# Reading an antibody interface with sorbitol dehydrogenase

The starting design is an antibody Fv, a paired VH and VL, set against a bacterial sorbitol dehydrogenase. Every structure and binding outcome here is a computed prediction, and none comes from an assay.

The target sequence: MLLNNKIAVITGAASERGIGRATAACFAAQGARVAILDLDSRAAAHAAQQLGDGHLGLAADVADPQAVSQAVAQILAHYGRIDVLVNNAGITQPVKTLEIGMQDYDRVLDVSLRGTLLMSQAVIPAMRANGGGSIVCLSSVSAQRGGGIFGGPHYSAAKAGVLGLAKAMAREFAPEQIRINSITPA

The starting design: VH: EVKLVESGGDLVKPGGSLKLSCAASGFTFSDYTMSWVRQTPDKRLEWVATIAPDGSRTYYPDSVKGRFTISRDNAKNTLYLQMSSLKSEDTAMYYCARLTILQDDPRAYWGQGTTVTVSS VL: DIELTQSPSSLTVTAGEKVTMSCKSSQSSYDKDLGYFILTWYQQKPGQPPKLLIYWVSNRASGVPDRFTGSGSGRDFTLTISSVQAEDLAVYYCQNQVFLIITFGAGTKLELK

Predicted structure:
């Protein structure tokens, strides 16, 4: 199996129809043990149970540094390592420029962009301790094209920021065998 | 109801060997990191060994490294501690424990312990 | 390795008094490559295994009375009993975990006059 005995953390993966849940199912089928992070602990636990035995579901707001730190601590105490992080958590909000409230702007950026940084910061020391790892950051075609009917300008900005963040981190941590890539789902 | 039952404690001479067992029930054993913790006669708690859920990683303090081996049989829901080159300072009550605290099950589980005495 | 230093080693108090005991880590959860807060307190009565009291610094385990409070950050952690009861006579241990490595403090023994 491609991911046999690997430990993967996937954010925003409790939703039945999301890319995060599909990724979690694929990783589990390839032999990984998966930790699902989402806002609701019952939804995360249920999602992990649906993957089979040996998976973990935790509540964590990826925009909250303390919640991130505590979630990663639980994963490490439970499994002893982290090999893969998938930064999938994000908020889509299909509103037009003049309709964007500042609270909505802040929340979209906090989850989609800050959350990517905070989760990466939390797992990199563990990956370094293991001699390497892989971080995958989810972006969007909206980041490249400047929008669409399913995301507003602030969503496009956040996902464009994820591209820049992933690129910069990839350069910084490549010498430590930590590979960081962005993926743009269609 | 989670249950952990240790066995195999005995009186052993210095330099001897002993294997402890722990039967686990009431939870999916293969999902959890498991530990051995001992309590010495002066009531100190000392961590002895930890094993990852799949058995692939083990950790020990320097005081027992190279002498003790933790292992698990996930098909039998059983945790083991193989002890060799035993010393008088290894005299203790040995607990089987599941100490990882999770949001969904915020509990730590300890067995009742099995006594190992190392004496001439 | 992380060491946990508990103080005092013992306390003798009168029922109804407030008690505070300390657990200090030789290493902050933020001082190494991996920082996290899983500091735990156990209560142990004679002839029994340890019982979970406080987890993740400040969360009371199920069935633990409100008079028990955990607090702290960095390297310094505290267990407080606001009004000691007779059934609180026990040894109290702190514990931390980093990866699969577990450390216990030496304990604080609580006695009533």
């Amino acid at each position: 199996m491609l991911l046999n005995n690997k430990i993967a953390v996937i954010t925003g993966a409790a939703s039945e129809r999301g890319i995060g849940r599909a990724t979690a199912a694929c990783f589990a089928a390839q032999g990984a043990r998966v930790a699902i992070l989402d806002l609701d602990s019952r939804a995360a636990a249920h999602a992990a149970q649906q993957l089979g035995d040996g998976h973990l579901g935790l509540a964590a707001d990826v925009a909250d540094p303390q919640a991130v730190s505590q979630a990663v601590a639980q994963i490490l105490a439970h499994y002893g390592r982290i090999d893969v992080l998938v930064n999938n958590a994000g908020i889509t909000q299909p509103v037009k420029t003049l309709e964007i409230g500042m609270q909505d702007y802040d929340r979209v950026l906090d989850v989609s962009l800050r959350g990517t940084l905070l989760m990466s910061q939390a797992v990199i020391p563990a990956m370094r301790a293991n001699g390497g790892g892989s971080i995958v950051c989810l972006s969007s075609v909206s980041a490249q094209r400047g929008g669409g009917i399913f995301g507003g300008p602030h969503y496009s900005a956040a996902k464009a920021g994820v591209l820049g963040l992933a690129k910069a981190m990839a350069r910084e941590f490549a010498p430590e065998q930590i590979r960081i890539n962005s993926i743009t789902p269609a | 109801e989670v249950k952990l039952v240790e066995s195999g404690g005995d009186l052993v001479k210095p330099g001897g060997s002993l294997k402890l067992s722990c039967a686990a029930s009431g939870f999916t054993f293969s999902d959890y990191t498991m530990s051995w913790v001992r309590q010495t006669p002066d009531k100190r708690l000392e961590w002895v060994a930890t094993i990852a859920p799949d058995g692939s990683r083990t950790y020990y303090p320097d005081s027992v490294k190279g002498r003790f081996t933790i292992s698990r049989d996930n098909a039998k829901n059983t945790l083991y501690l193989q002890m060799s080159s035993l010393k008088s300072e290894d005299t203790a009550m040995y607990y089987c424990a599941r100490l990882t605290i999770l949001q969904d099950d915020p509990r730590a589980y300890w067995g009742q312990g099995t006594t190992v005495t190392v004496s001439s | 390795d992380i060491e946990l230093t508990q103080s005092p080693s013992s306390l003798t108090v009168t029922a109804g008094e407030k008690v505070t005991m300390s657990c200090k880590s030789s290493q902050s959860s933020y001082d190494k490559d991996l920082g996290y807060f899983i500091l735990t307190w156990y209560q142990q009565k004679p002839g029994q295994p340890p019982k979970l009291l406080i987890y993740w610094v400040s969360n009371r385990a199920s069935g633990v009375p409100d008079r028990f409070t955990g607090s702290g950050s960095g390297r310094d952690f505290t267990l407080t009993i606001s009004s000691v009861q007779a059934e609180d006579l026990a040894v109290y241990y702190c514990q931390n975990q980093v990866f699969l490595i577990i450390t216990f403090g030496a304990g604080t023994k609580l006695e009533l006059k």

Numbering runs sequentially along each chain and follows no antibody scheme. Binder residues carry VH or VL, and all others belong to the target.

The Fv lies along the target helix running from S69 to Y79. CDR-H1 and CDR-H3 converge on A77 and H78, with CDR-H3 also reaching the strand that holds L56 and A59. VL covers Q70, A73 and Q74 and extends to a second helix at A126 and A129. Each step tests a swap against the parent sequence, meaning the best design so far.

## 1. VL L34->N

Would VL L34->N disrupt binding? No, predicted binding looks undisturbed. This CDR-L1 leucine only grazes L76, and the polar asparagine finds no lasting partner. There seems to be little hydrophobic contact to lose, and the parent sequence stays.

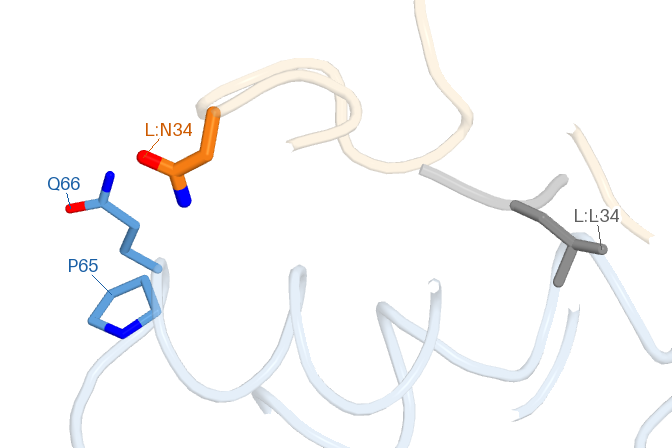
VL L34->N near target P65 and Q66, with the old binder laid onto the new pose, the old side chain gray, the new one orange and target residues blue. The close-ups each come from a single predicted structure, whose polar contacts are dashed; the text goes by what most predictions agree on, which may be fewer bonds.

## 2. VL L100->V

What happens if we go with VL L100->V? Very little: modelled binding is roughly unchanged, so the swap is not kept. Both residues rest against G80 from CDR-L3, suggesting that a shorter hydrophobe can cover this glycine too. Elsewhere, VH R57 loses its hydrogen bond to the Y79 backbone at no evident cost.

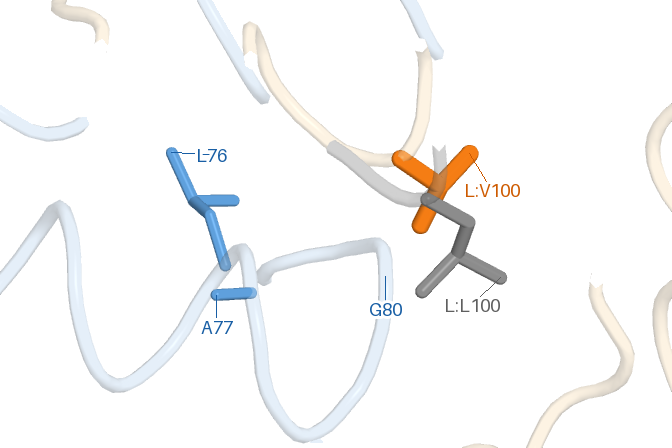
VL L100->V with target L76, A77 and G80.

## 3. VH T100->A

Is VH T100->A an improvement? No, it is a large predicted regression, and we leave it behind. This CDR-H3 threonine hydrogen-bonds to the A77 backbone and fits against A77 and H78. With alanine, no reliable binding arrangement emerges. Backbone carbonyls at a helix end often lack partners, so the hydroxyl probably matters, although alanine removes a methyl group as well.

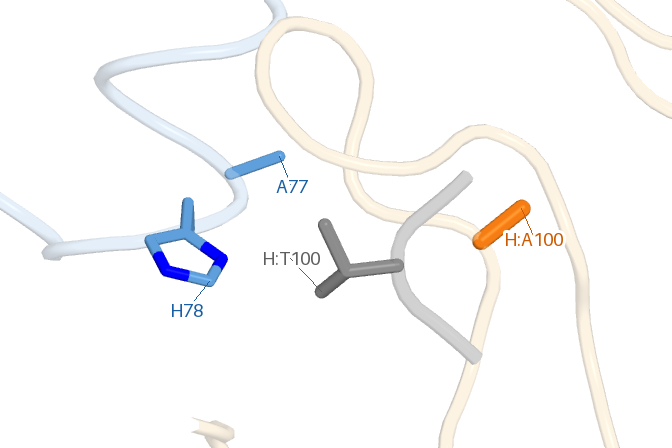
VH T100->A laid onto the parent's pose, with target A77 and H78.

## 4. VH R57->K

True or false: VH R57->K binds less tightly than the parent sequence? False; predicted binding is about equal. In CDR-H2, arginine hydrogen-bonds to the Y79 backbone and leans on R81, despite their shared positive charge. Lysine gives up those contacts and bonds to N130, still close to R81, while VL F99 slips off A129. The gains and losses may balance, and arginine stays.

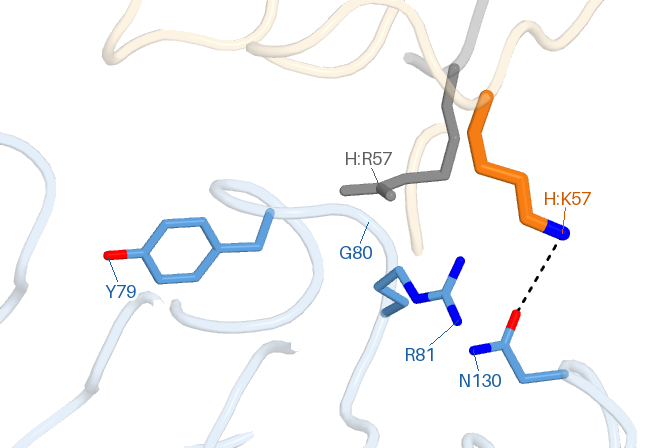
VH R57->K with target Y79, G80, R81 and N130.

## 5. VH I101->L

Which way does binding move with VH I101->L? Neither way, by the prediction. Although the position lies in CDR-H3, both isomers merely brush Q74. Moving the branch of so lightly engaged a side chain apparently matters little, so isoleucine remains.

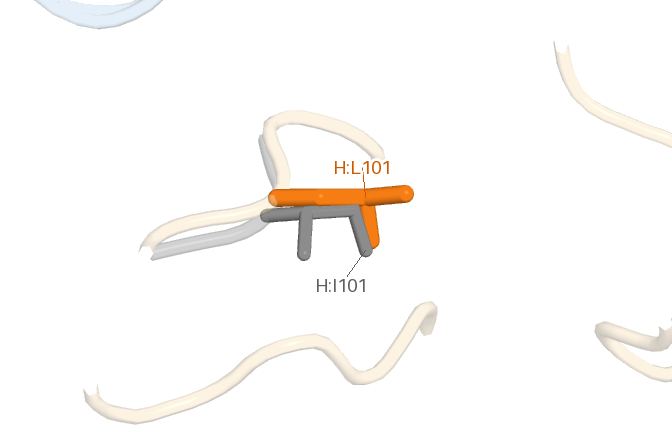
VH I101->L, with no target residue close enough to be drawn.

## 6. VH Q103->L

Would VH Q103->L disrupt binding? No, computed binding holds about level. Glutamine in this CDR-H3 position lies against L58 and A59 and hydrogen-bonds to the A59 backbone. Leucine, lacking the amide, settles on Q70 and Q74, and its own backbone bonds to Q74.

VH L102 also trades L56 for Q74, while VH R57 loses its Y79 bond and VL F99 leaves A129. New contacts on the helix seem to offset these losses, and the parent sequence stands.

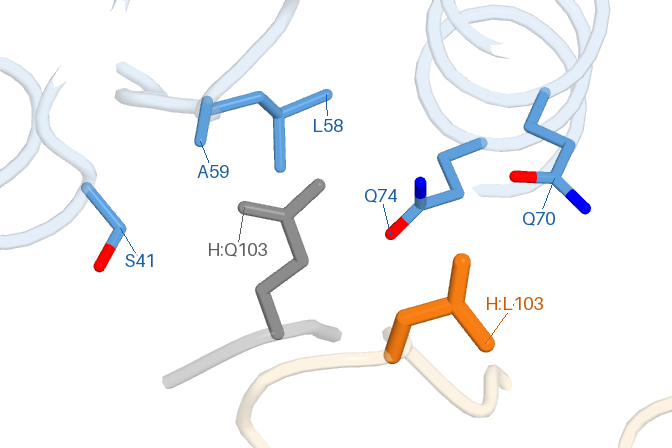
VH Q103->L with target S41, L58, A59, Q70 and Q74.

## 7. VH T33->Y

What becomes of binding with VH T33->Y? It is predicted to get much weaker, and the swap is dropped. The CDR-H1 threonine hydrogen-bonds to the H78 backbone, whereas the tyrosine variant has no convincing placement on the target. Tyrosine has a hydroxyl too, but carries it at the far end of a ring, probably misplacing the donor and crowding the helix end.

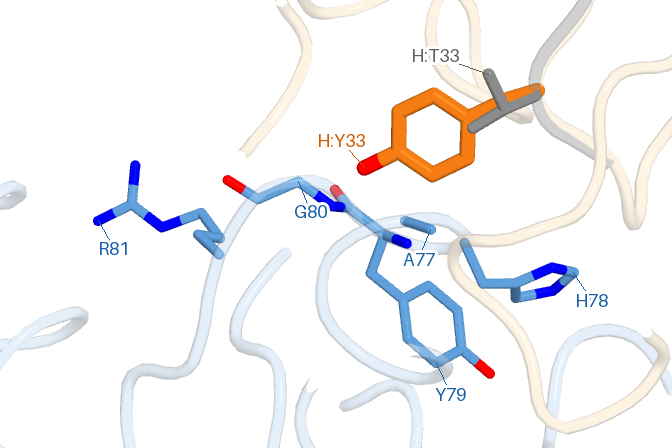
VH T33->Y laid onto the parent's pose, with target A77, H78, Y79, G80 and R81.

## 8. VH P53->S

Does VH P53->S improve on the parent sequence? No, predicted binding falls sharply, so proline stays. It sits in CDR-H2, only skimming R33, H78 and Y79, yet the serine variant yields no dependable complex. Such light contacts don't explain the loss. One possibility is that proline's ring holds the loop in a shape that fits the target.

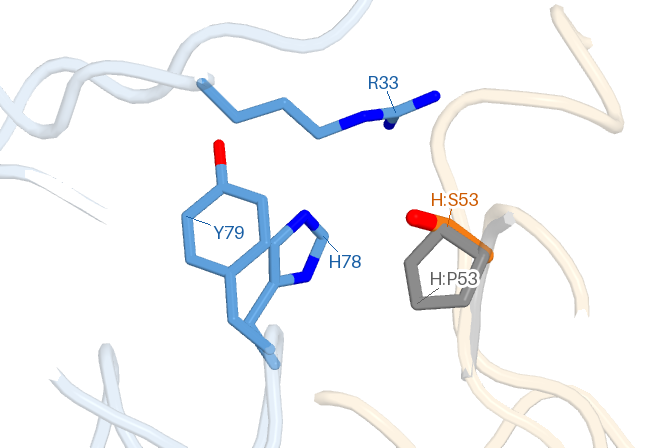
VH P53->S laid onto the parent's pose, with target R33, H78 and Y79.

## 9. VH T28->V

True or false: VH T28->V loosens binding? False; the two are expected to bind about equally. Valine replaces a hydroxyl with a methyl in CDR-H1, and neither residue holds on to the target, so that hydroxyl presumably does no work at the interface. VL Y36 picks up contact with A122 and A126, without a clear benefit. We keep the parent sequence.

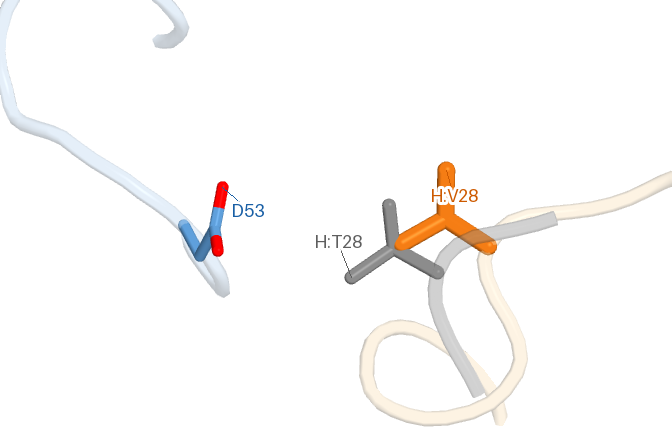
VH T28->V with target D53.

## 10. VL W56->V

In which direction does VL W56->V take binding? Downward: modelled binding deteriorates, and tryptophan is retained. Both residues meet Q70 and Q74 from CDR-L2, but valine offers far less surface than an indole ring. VL I38 gains contact with Q74, while VH T100 no longer nestles against A77, VH L102 leaves L56 and VL F99 leaves A129. The large ring may help seat the whole Fv.

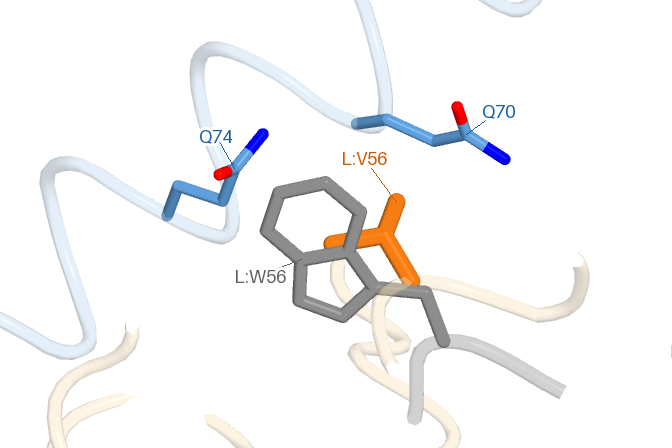
VL W56->V with target Q70 and Q74.

## 11. VH Q103->Y

Would VH Q103->Y disrupt binding? Yes, severely, according to the prediction, and it goes no further. Glutamine's contacts with L58 and A59 give way to a complex with no trustworthy arrangement. Leucine is tolerated here without the A59 hydrogen bond, so losing that bond is unlikely to be the whole cause. More probably, the rigid ring is too bulky for the space between strand and helix.

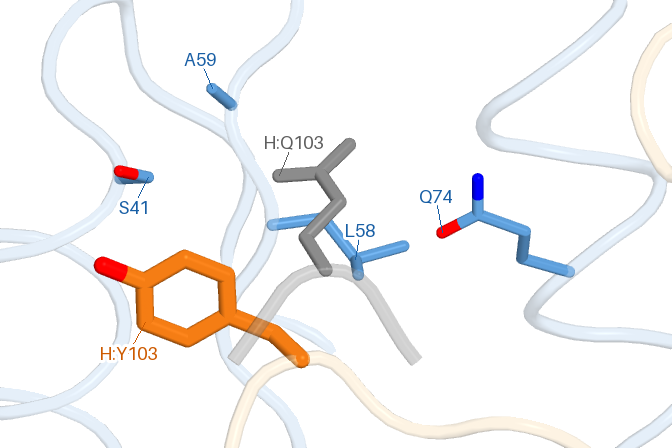
VH Q103->Y with target S41, L58, A59 and Q74.

## 12. VL G35->M

What happens if we choose VL G35->M? Predicted binding improves, and this variant becomes the parent sequence. The CDR-L1 glycine uses its backbone to hydrogen-bond to S69, while methionine hardly reaches that residue, so the contacts don't account for the gain. Replacing a flexible glycine might steady the loop, but that is conjecture.

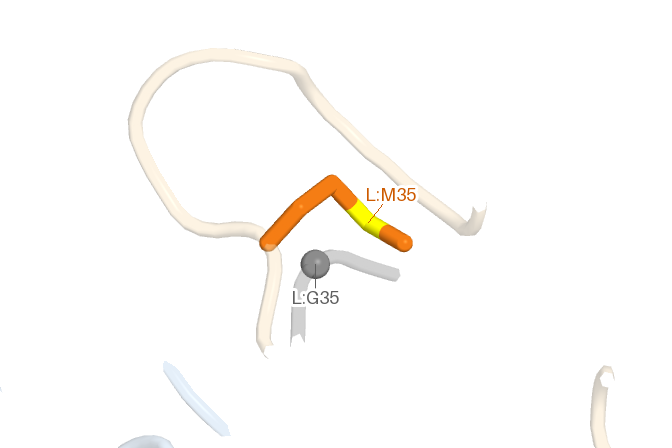
VL G35->M, with no target residue close enough to be drawn.

## 13. VH D54->E

Is VH D54->E an improvement on this new parent sequence? Yes, it is predicted to bind better, and it is carried forward alongside VL M35. Both acids make only glancing contact with N5 and R33 from CDR-H2. The longer glutamate might place its negative charge more favorably toward R33, but no salt bridge appears, and the cause remains open.

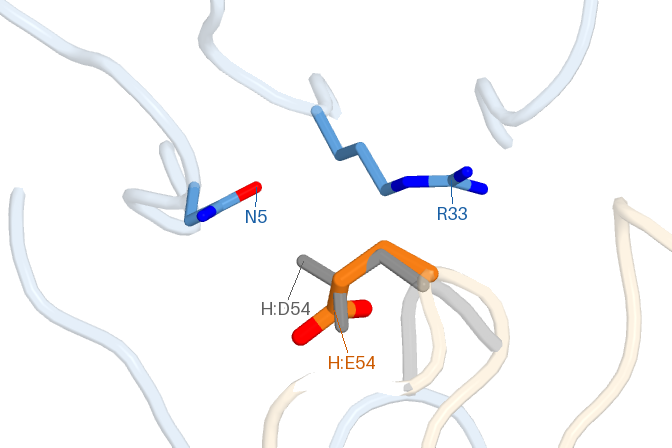
VH D54->E with target N5 and R33.

## 14. VL Y30->S

True or false: VL Y30->S binds less tightly than the parent sequence? False; computed binding is roughly the same. In the current parent, this CDR-L1 tyrosine rests on P125, a contact that little serine cannot maintain. VL Y36 takes over P125 and hydrogen-bonds to the A126 backbone, while VL F99 loses touch with G80. The neighboring tyrosine seems to compensate, and the swap is not adopted.

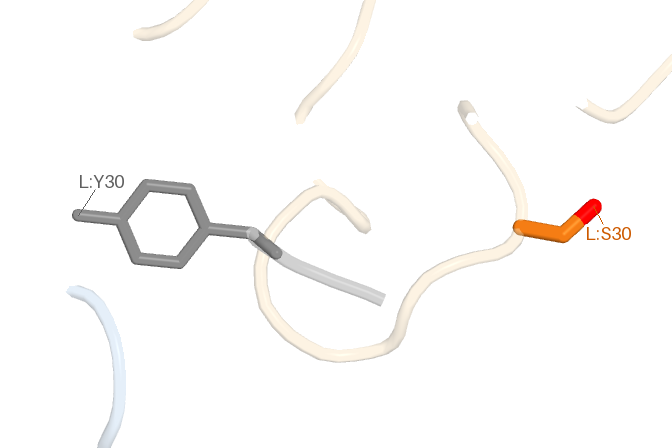
VL Y30->S with the old binder laid onto the new pose and no target residue close enough to be drawn.

## The resulting design

The best design combines VL G35->M and VH D54->E: VH: EVKLVESGGDLVKPGGSLKLSCAASGFTFSDYTMSWVRQTPDKRLEWVATIAPEGSRTYYPDSVKGRFTISRDNAKNTLYLQMSSLKSEDTAMYYCARLTILQDDPRAYWGQGTTVTVSS VL: DIELTQSPSSLTVTAGEKVTMSCKSSQSSYDKDLMYFILTWYQQKPGQPPKLLIYWVSNRASGVPDRFTGSGSGRDFTLTISSVQAEDLAVYYCQNQVFLIITFGAGTKLELK

It is predicted to bind far better than the start, with moderate confidence in the modelled interface. VH D104 now hydrogen-bonds to S41, and VH Q103 engages Q74 while keeping its A59 bond, though neither change can be assigned to a particular swap.

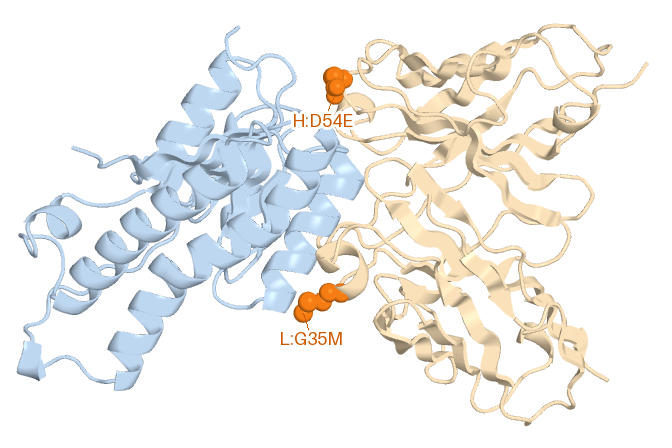
The final complex, with the target pale blue, the binder pale orange and the side chains that differ from the start shown as orange spheres.

## What this target wants from a binder

The predictions favor small hydroxyl side chains at the helix end, with VH T33 and VH T100 bonding to the backbones of H78 and A77. They favor a broad aromatic, VL W56, over Q70 and Q74, and proline at VH 53 despite its slight contact. VH 103 accepts glutamine or leucine. VH L102 and VL F99 supply hydrophobic contact on either side, though neither is tested by a swap.

At the rim, methionine at VL 35 and glutamate at VH 54 are favored for uncertain reasons, while the swaps tried at VH 28, 57 and 101 and VL 30, 34 and 100 make little difference. The predictions argue against tyrosine at VH 33 or 103, against shrinking VH T100 or VL W56, and against giving up VH P53 for serine.